Side-chain requirements for a helical minibinder against a DUF985 domain-containing protein

The site on this target, a DUF985 domain-containing protein from Chloroflexota, posed a problem of mixed chemistry. Its helices and loops presented a broad surface of aliphatic and aromatic side chains, interspersed with charged and polar groups that are costly to remove from water without a partner. A 66-residue minibinder had to meet both kinds of surface with two helices. All structures and effects reported here were computed with a structural model, and although plausible, they have not been checked by experiment.

Target sequence: MSDLPQLASFLKSRNTIDSKIATLIGRPVQAQSVGEYIASVIFGIALEEPAPHKTTDGRFTRGPLAGRTVDVQWHTRHDGILHLKTDPLPDYYLVFVGSKEATMFHNLSIPWVIDAVFLFDSGELYTALRERGVQVGKGTSITGPLWERAEIYPAQNNTRLMLSNEERGQLALFR

Starting binder sequence: VSQAEINKKREEKSFYKMVLTMVKMLVAEDPGNEKLRDMKSVLIGLIKIYEALIAYLERELAEQNQ

Co-folded model of the target and the binder:
């Protein structure tokens, strides 16, 4: 406990750094908001004004998808579930997932990491789900083959958005 | 002290590590940005304090169980 005065000073500093983070990202400090900002920098996405109780919608600003709308989602676990919208329908879902090894029994704390990234074309996804009779909405289960086909990082199975070496290097920083 | 309290601090530390990684990425792209360099330094210090706090709480929990 030789660090009690340092701890007190550092807790005061935490409030200060949270304010600086909020200014940097232009929105309240929440883990999802920080994650969306990171995604916007790496992929070139203009994020829309945040709204209470909603994921933030965005629009690609560069690359082959420039101008297309995207819903960015961060999942700390890869449990196969997406929150799918029905109105308005984004052109794409860009989904970041954490460790596959994180389970409730083996990891009581869940670290913030990027283990994989997936890009879903909404129209293609909804067609595949309707063909199997899956109801689209909050908590929609997505099959393993659909996830595998959508992967852009670390495997480039989906070629709709090819990642540069720079983008791959940036994503690797968050492992 | 409980394991749940320790786990909450580990999650908080992990969040600020993610923020530090983001800030390091931004500093690399804008090395002259004094505000980003300051944020980096503060975040490094904050994470070290989280490490010390977690170690302290783990010792306290172990002593409770003896």
């Amino acid at each position: 406990m030789s660090d009690l005065p340092q701890l007190a000073s550092f807790l005061k500093s935490r409030n200060t750094i949270d304010s600086k983070i909020a200014t940097l990202i232009g929105r309240p400090v929440q883990a999802q908001s920080v994650g969306e900002y990171i995604a916007s920098v790496i992929f070139g996405i203009a994020l829309e004004e945040p709204a209470p109780h909603k994921t933030t919608d965005g629009r690609f600003t560069r690359g082959p998808l420039a101008g297309r709308t995207v819903d960015v989602q961060w999942h700390t676990r890869h449990d196969g579930i997406l929150h799918l919208k029905t109105d308005p329908l984004p052109d794409y879902y860009l989904v970041f997932v954490g460790s596959k090894e994180a389970t409730m029994f083996h990891n009581l704390s869940i670290p913030w990491v990027i283990d994989a990234v997936f890009l879903f074309d909404s129209g293609e996804l909804y067609t595949a789900l309707r063909e199997r009779g899956v109801q689209v909405g909050k908590g929609t289960s997505i099959t393993g083959p659909l996830w595998e086909r959508a992967e852009i990082y670390p495997a480039q199975n989906n070629t709709r958005l090819m990642l540069s070496n720079e983008e791959r290097g940036q994503l690797a920083l968050f492992r | 002290v409980s394991q749940a309290e320790i786990n909450k601090k580990r999650e908080e530390k992990s969040f600020y590590k993610m923020v530090l990684t983001m800030v390091k990425m931004l500093v690399a792209e804008d090395p002259g940005n004094e505000k980003l360099r300051d944020m980096k330094s503060v975040l490094i210090g904050l994470i070290k304090i989280y490490e010390a706090l977690i170690a302290y709480l783990e010792r306290e929990l172990a002593e409770q169980n003896q």

In the starting design, the binder's first helix supplied most of the contacts, setting F15, M18, V19, M22, M25 and L26 against nonpolar target residues. Its second helix lay along the target helix that carries F10, I17, K20 and L24. Each candidate was made by a substitution in the running best, initially the starting design, and was compared with it.

1. E29M, in the binder's first helix, ranked better than the starting design. The glutamate had formed a hydrogen bond with target Q170, but it also sat near the like charge of target E166. Methionine gave up the hydrogen bond and packed against target V41, while elsewhere binder M39 lost its contact with target I21. Relief of the repulsion and the added nonpolar contact probably outweighed these losses, although the two benefits could not be separated. E29M was carried forward.

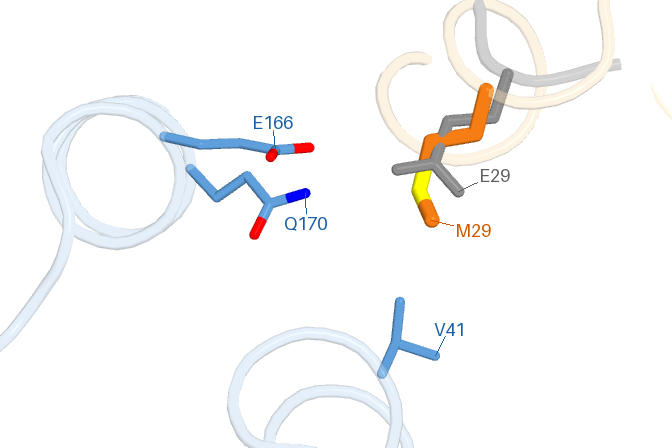
Binder substitution E29M, with the old side chain in gray, the new one in orange and target residues V41, E166 and Q170 in blue. Here and below, any dashes link polar atoms that lie close in one sampled model; the text follows the consensus of the predictions, so the two can differ.

2. M39L, in the second helix, was predicted to impair binding severely. In the running best, the methionine rested against target K20 and L24, whereas the leucine variant could not be placed reliably on the target. Leucine is similarly nonpolar but shorter and branched, so it may have fitted poorly among the neighbors present in this design. Methionine was retained.

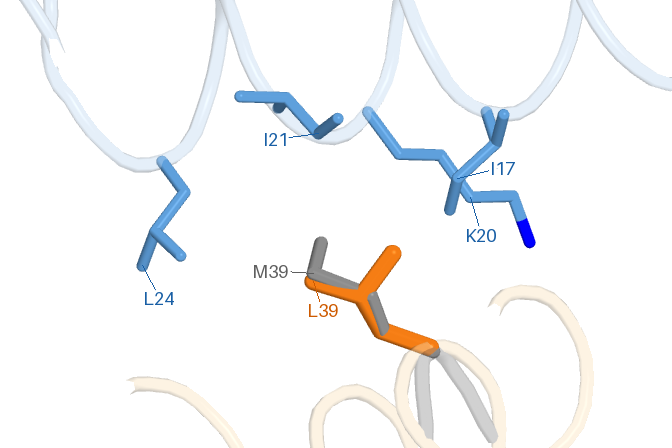
M39L laid onto the earlier design's pose, with target I17, K20, I21 and L24.

3. The first-helix candidate F15Y ranked far worse than the running best. The phenylalanine ring had been nestled among target V29, Q30, A31 and V34, where a loop meets a helix. With tyrosine, the model found no dependable binding arrangement. Because the two residues differ only by a hydroxyl group, the likely explanation was that this largely nonpolar recess lacked either room or a hydrogen-bond partner for it.

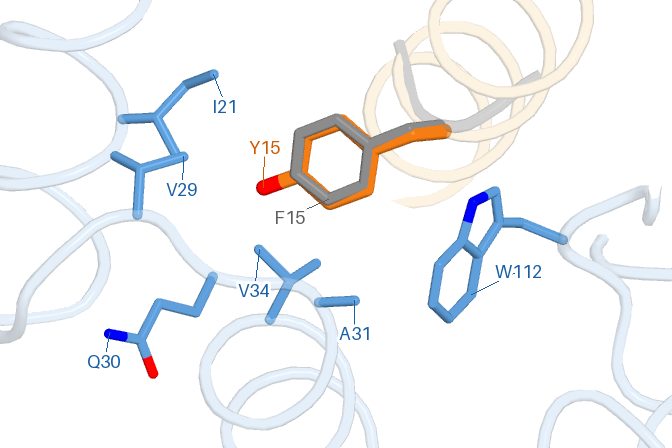
F15Y superimposed on the earlier pose, among target I21, V29, Q30, A31, V34 and W112.

4. At the next position along the helix, Y16M was expected to reduce affinity sharply. The tyrosine had served two purposes, lying against target R14 and I21 and forming a hydrogen bond with target D18. The methionine variant gave no well-defined complex. Methionine has neither a flat ring nor a hydroxyl, which suggested that this partly charged patch needed more than nonpolar bulk.

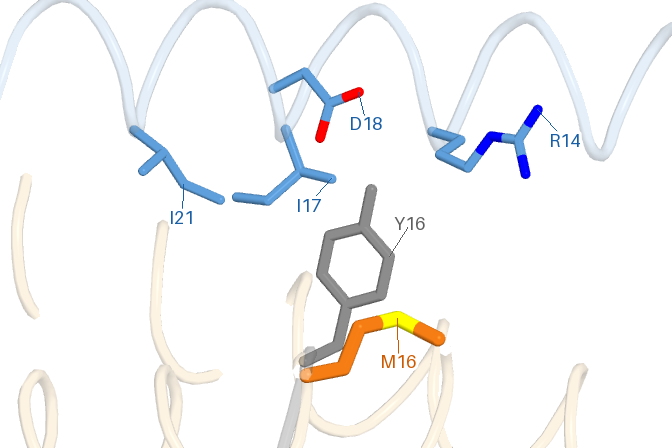
Y16M placed on the earlier pose, beside target R14, I17, D18 and I21.

5. E11V, also in the first helix, was predicted to be highly damaging. The glutamate had only grazed target loop residues S109, I110 and W112, yet the binder's position became uncertain once it was replaced. Such light contacts did not explain the size of the effect. Valine branches close to the backbone and favors helices less than glutamate does, which may have contributed.

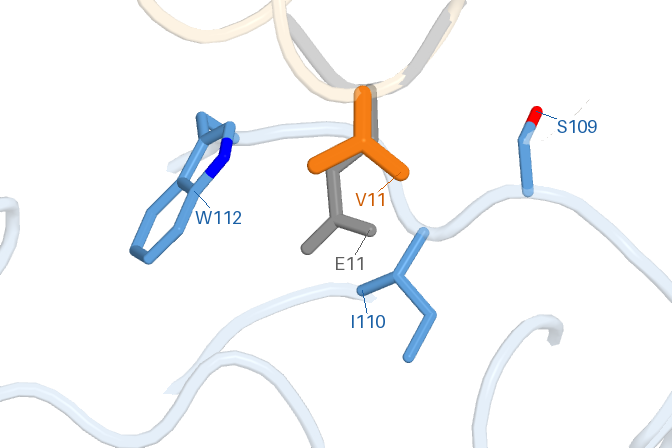
E11V overlaid on the earlier pose, near target S109, I110 and W112.

6. The neighboring substitution R10G ranked far worse. Arginine had leaned on target S109, and the glycine variant had no reliable placement. Glycine removes the side chain altogether and makes the backbone more flexible, so it may have loosened this part of the first helix as well as removing the contact with the target loop.

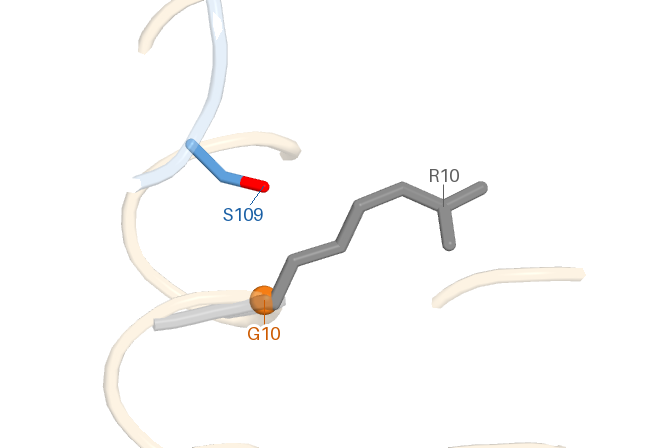
R10G laid onto the earlier pose, next to target S109.

7. A large reduction in affinity was expected for L36R, in the second helix. The leucine had made only marginal contact with target L24, and the arginine variant yielded no trustworthy complex. Loss of that contact alone seemed too small a cause. A long, charged side chain may have been hard to accommodate beside the nonpolar target residue, or may have disturbed the binder's own packing.

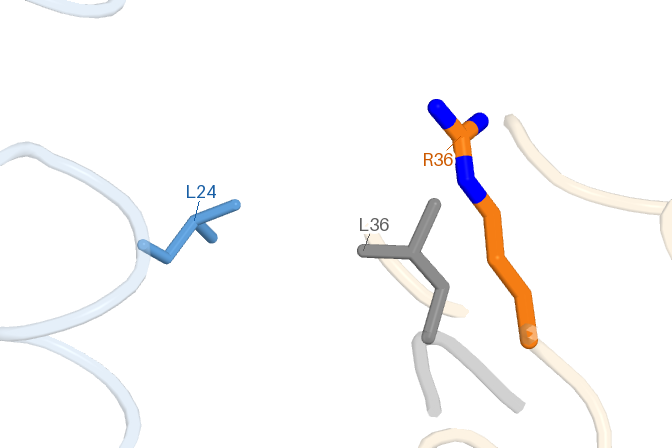
L36R superimposed on the earlier pose, with target L24.

8. R10Q was predicted to be tolerated, ranking about level with the running best. Glutamine touched target S109 more lightly than arginine had, and binder E11 gained a hydrogen bond to the backbone of target I110. Set against the glycine result, this suggested that binder position 10 needed a side chain, perhaps to support the helix, but did not need a positive charge. The substitution was not carried forward.

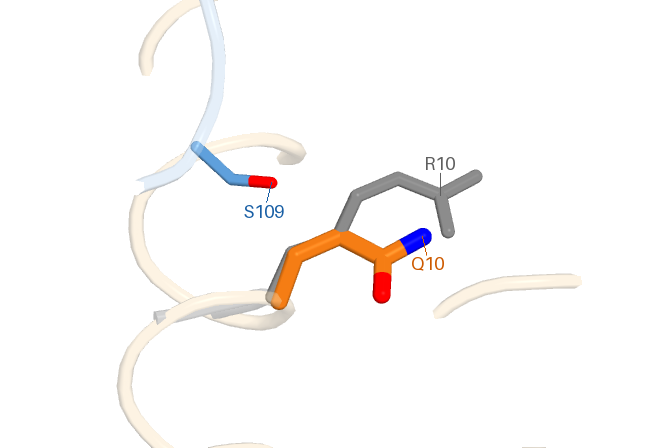
R10Q beside target S109.

9. K24Q, in the first helix, ranked far worse. The lysine had made no consistent contact with the target, yet the glutamine variant could not be positioned with confidence. The interface contacts offered no explanation. An effect on the binder's own structure or charge was possible, as was a modelled complex that was easily unsettled at this stage.

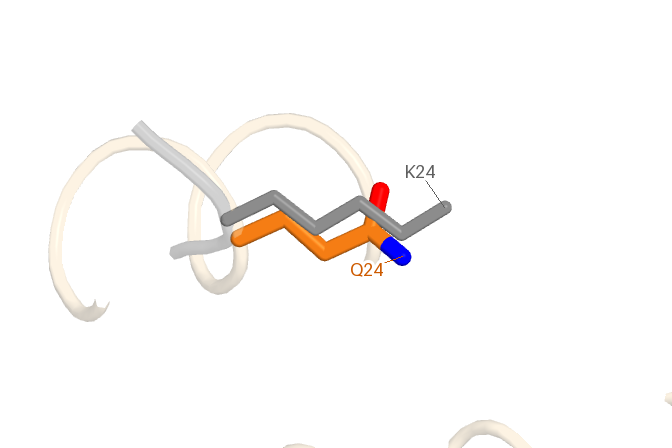
K24Q on the binder, with no target residue close enough to be drawn.

10. In the second helix, L46D was predicted to impair binding greatly. Leucine had packed against target F10 and R14, and with aspartate no credible binding arrangement emerged. Although a carboxylate can in principle pair with arginine, this position probably served to cover the phenylalanine ring and the nonpolar stem of the arginine. A short, charged side chain would do that poorly. The running best still carried E29M alone.

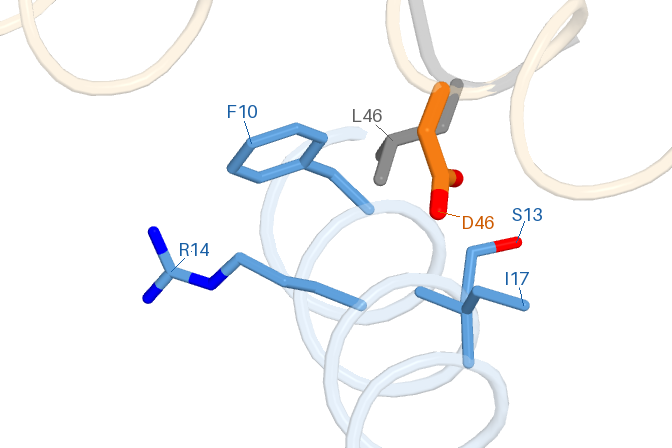
L46D placed on the earlier pose, facing target F10, S13, R14 and I17.

11. V42D, one turn away on the same helix, was predicted to improve binding. Valine had contacted only target I17. Aspartate preserved that contact and added a salt bridge to target K20, and binder M39 regained its packing against target I21. The new charge pair was the most likely source of the gain. In contrast to binder position 46, this position apparently let a carboxylate reach a positive partner without sacrificing important nonpolar contact. E29M+V42D became the running best.

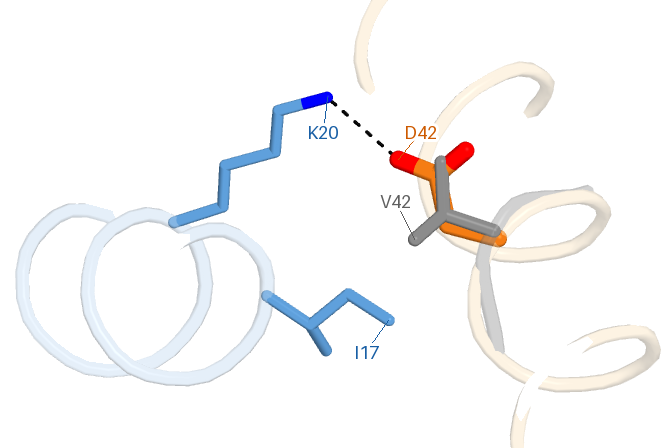
V42D with target I17 and K20.

12. R10V left the ranking essentially unchanged. In the new running best, the arginine only brushed target S109, whereas valine packed against it. The closer contact brought no evident benefit, which fitted the inference that this first-helix position accepted quite different side chains, provided that one was present. Arginine was kept.

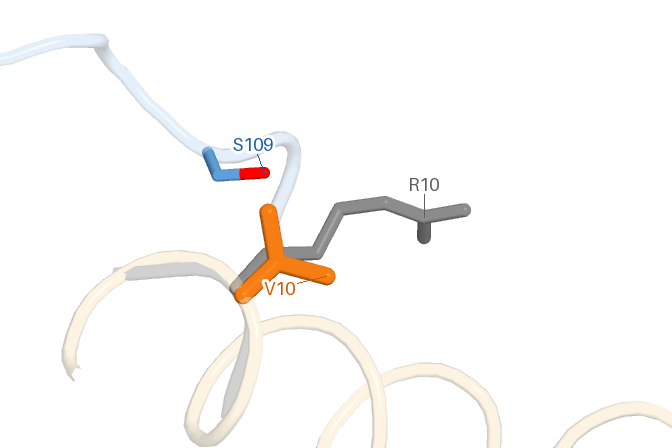
R10V next to target S109.

13. Shortening an acidic side chain in the first helix, through E12D, was predicted to be tolerated, with no clear change in rank. Glutamate had formed a salt bridge with target R14, while aspartate, one methylene group shorter, scarcely reached that residue. This ion pair therefore seemed to contribute little, or a nearby negative charge was sufficient in its place. The running best stayed as it was.

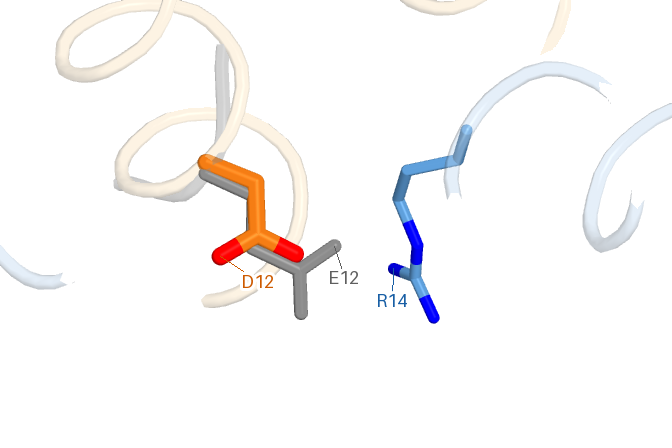
E12D near target R14.

14. The candidate carrying L43R ranked far worse than the running best. This second-helix leucine had lain against target I17, and its replacement left the complex without a dependable structure. Arginine probably brought both excess length and an unpaired charge to the nonpolar face of the target helix. Binder positions 42 and 43 thus touched the same target isoleucine but responded very differently to the charged residues tried there.

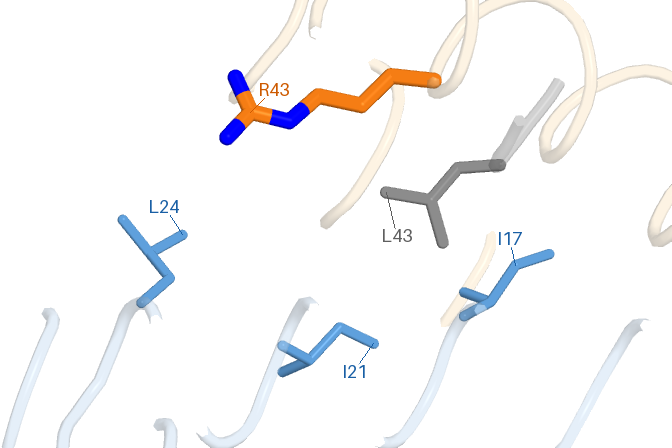
L43R overlaid on the earlier pose, with target I17, I21 and L24.

15. No appreciable change in affinity was expected from S14T, in the first helix. Serine had formed a hydrogen bond with the backbone of target W112. Threonine, with its additional methyl group, instead packed against target P111 and W112. The exchange of a polar contact for a nonpolar one appeared to be roughly even, and serine was retained.

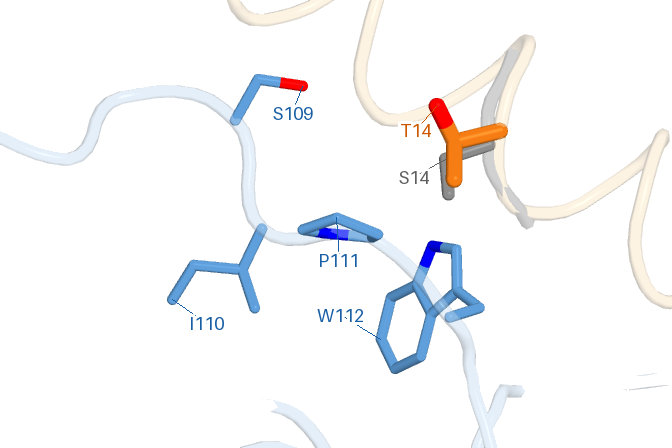
S14T alongside target S109, I110, P111 and W112.

16. M39L, now made in the E29M+V42D design, was predicted to be advantageous. Methionine had contacted target K20, I21 and L24, and leucine kept the contacts with K20 and I21 while losing that with L24, so the contacts alone did not account for the gain. The same substitution had ranked far worse in candidate 2, whose sequence differed only in lacking V42D. The salt bridge from binder D42 to target K20 may have held the second helix in a position where the less flexible leucine fitted well. M39L was carried forward.

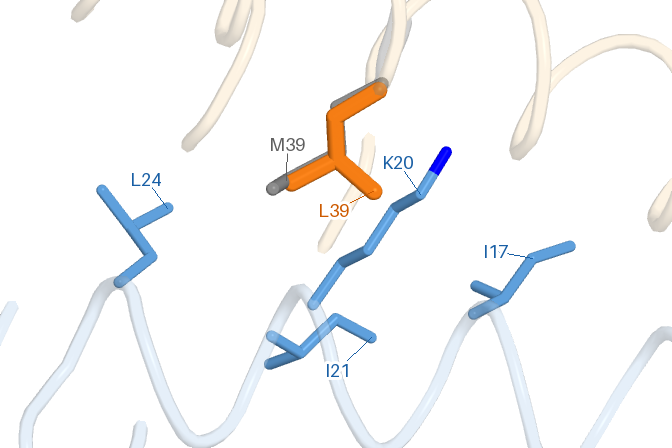
M39L among target I17, K20, I21 and L24.

17. M25Y, in the first helix, was predicted to be strongly damaging. Methionine had reached among target V41, I42, Q170, L173 and F174. Tyrosine gained a hydrogen bond to target Q170 but no longer touched I42 or F174. Nearby packing also suffered, as binder M22 lost target I25, and binder L26 and M29 both lost target V41. A new hydrogen bond from binder E11 to the backbone of target I110 and a contact between binder M18 and target I38 did not compensate. The rigid ring probably could not follow the shape of the pocket and displaced this end of the helix.

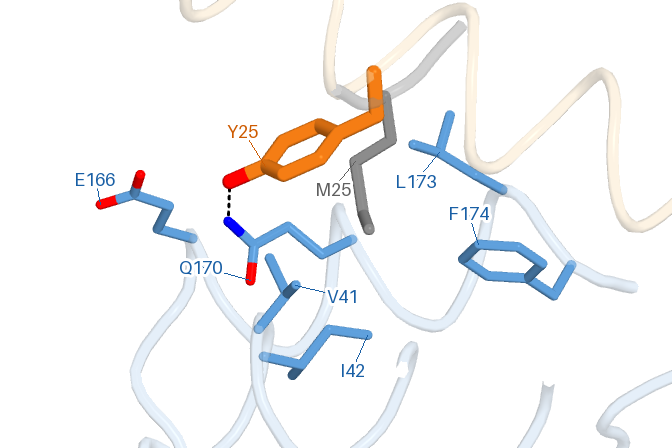
M25Y with target V41, I42, E166, Q170, L173 and F174.

18. R10K ranked about the same as the running best. Lysine preserved the positive charge and rested on target S109, as arginine had. Together with the glutamine and valine results, this indicated little preference among the side chains tried at binder position 10, where only glycine was predicted to be damaging. The substitution was not adopted.

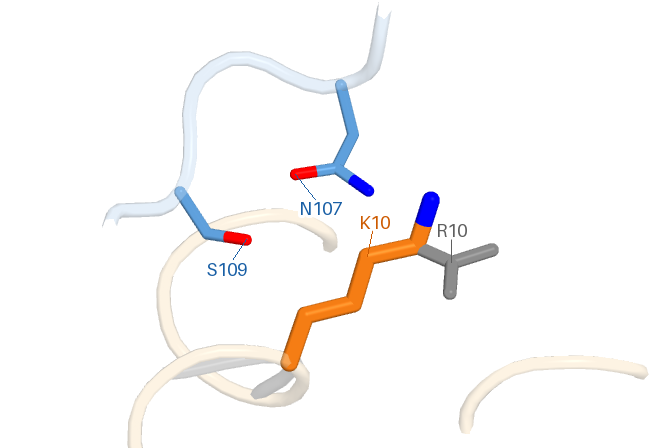
R10K near target N107 and S109.

The best design overall was E29M+M39L+V42D. It ranked far better than the starting design, and its interface was predicted with confidence.

Final binder sequence: VSQAEINKKREEKSFYKMVLTMVKMLVAMDPGNEKLRDLKSDLIGLIKIYEALIAYLERELAEQNQ

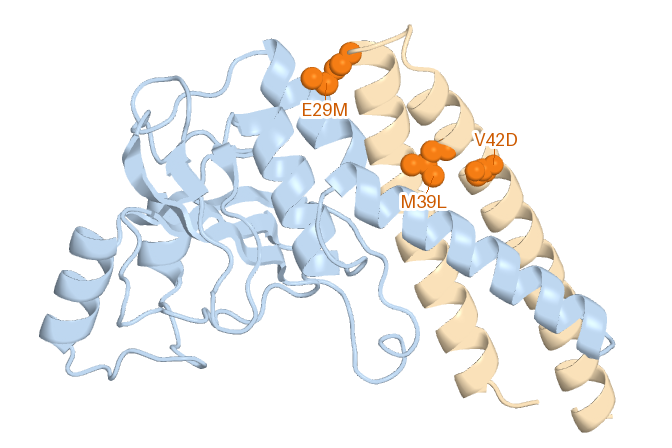
The whole final complex, with the target in pale blue, the binder in pale orange and the side chains changed by E29M+M39L+V42D as orange spheres.

Taken together, the predictions favored a continuous nonpolar face on the binder's first helix. Binder F15 occupied the recess at target V29, A31 and V34, and a flexible methionine at binder position 25 reached target I42 and F174, with tyrosine strongly disfavored at both positions. Binder M18, V19, T21, M22 and L26 completed this face but were not varied. At binder position 29, a neutral side chain against target V41 was preferred to an acid near target E166. Position 16 favored tyrosine, which combined ring packing with a hydrogen bond to target D18, over methionine.

On the second helix, the predictions favored leucine over the charged residues tried at binder positions 36, 43 and 46, opposite target L24, I17 and F10, respectively. A negative charge was favored at binder position 42, where it could pair with target K20, and leucine was preferred at position 39 only with that aspartate present. Binder positions 10, 12 and 14 allowed some variation without gain. The periphery was not uniformly permissive, however, and the predictions argued against glycine at binder position 10, valine at 11 and glutamine at 24, even though the original residues made little or no contact with the target.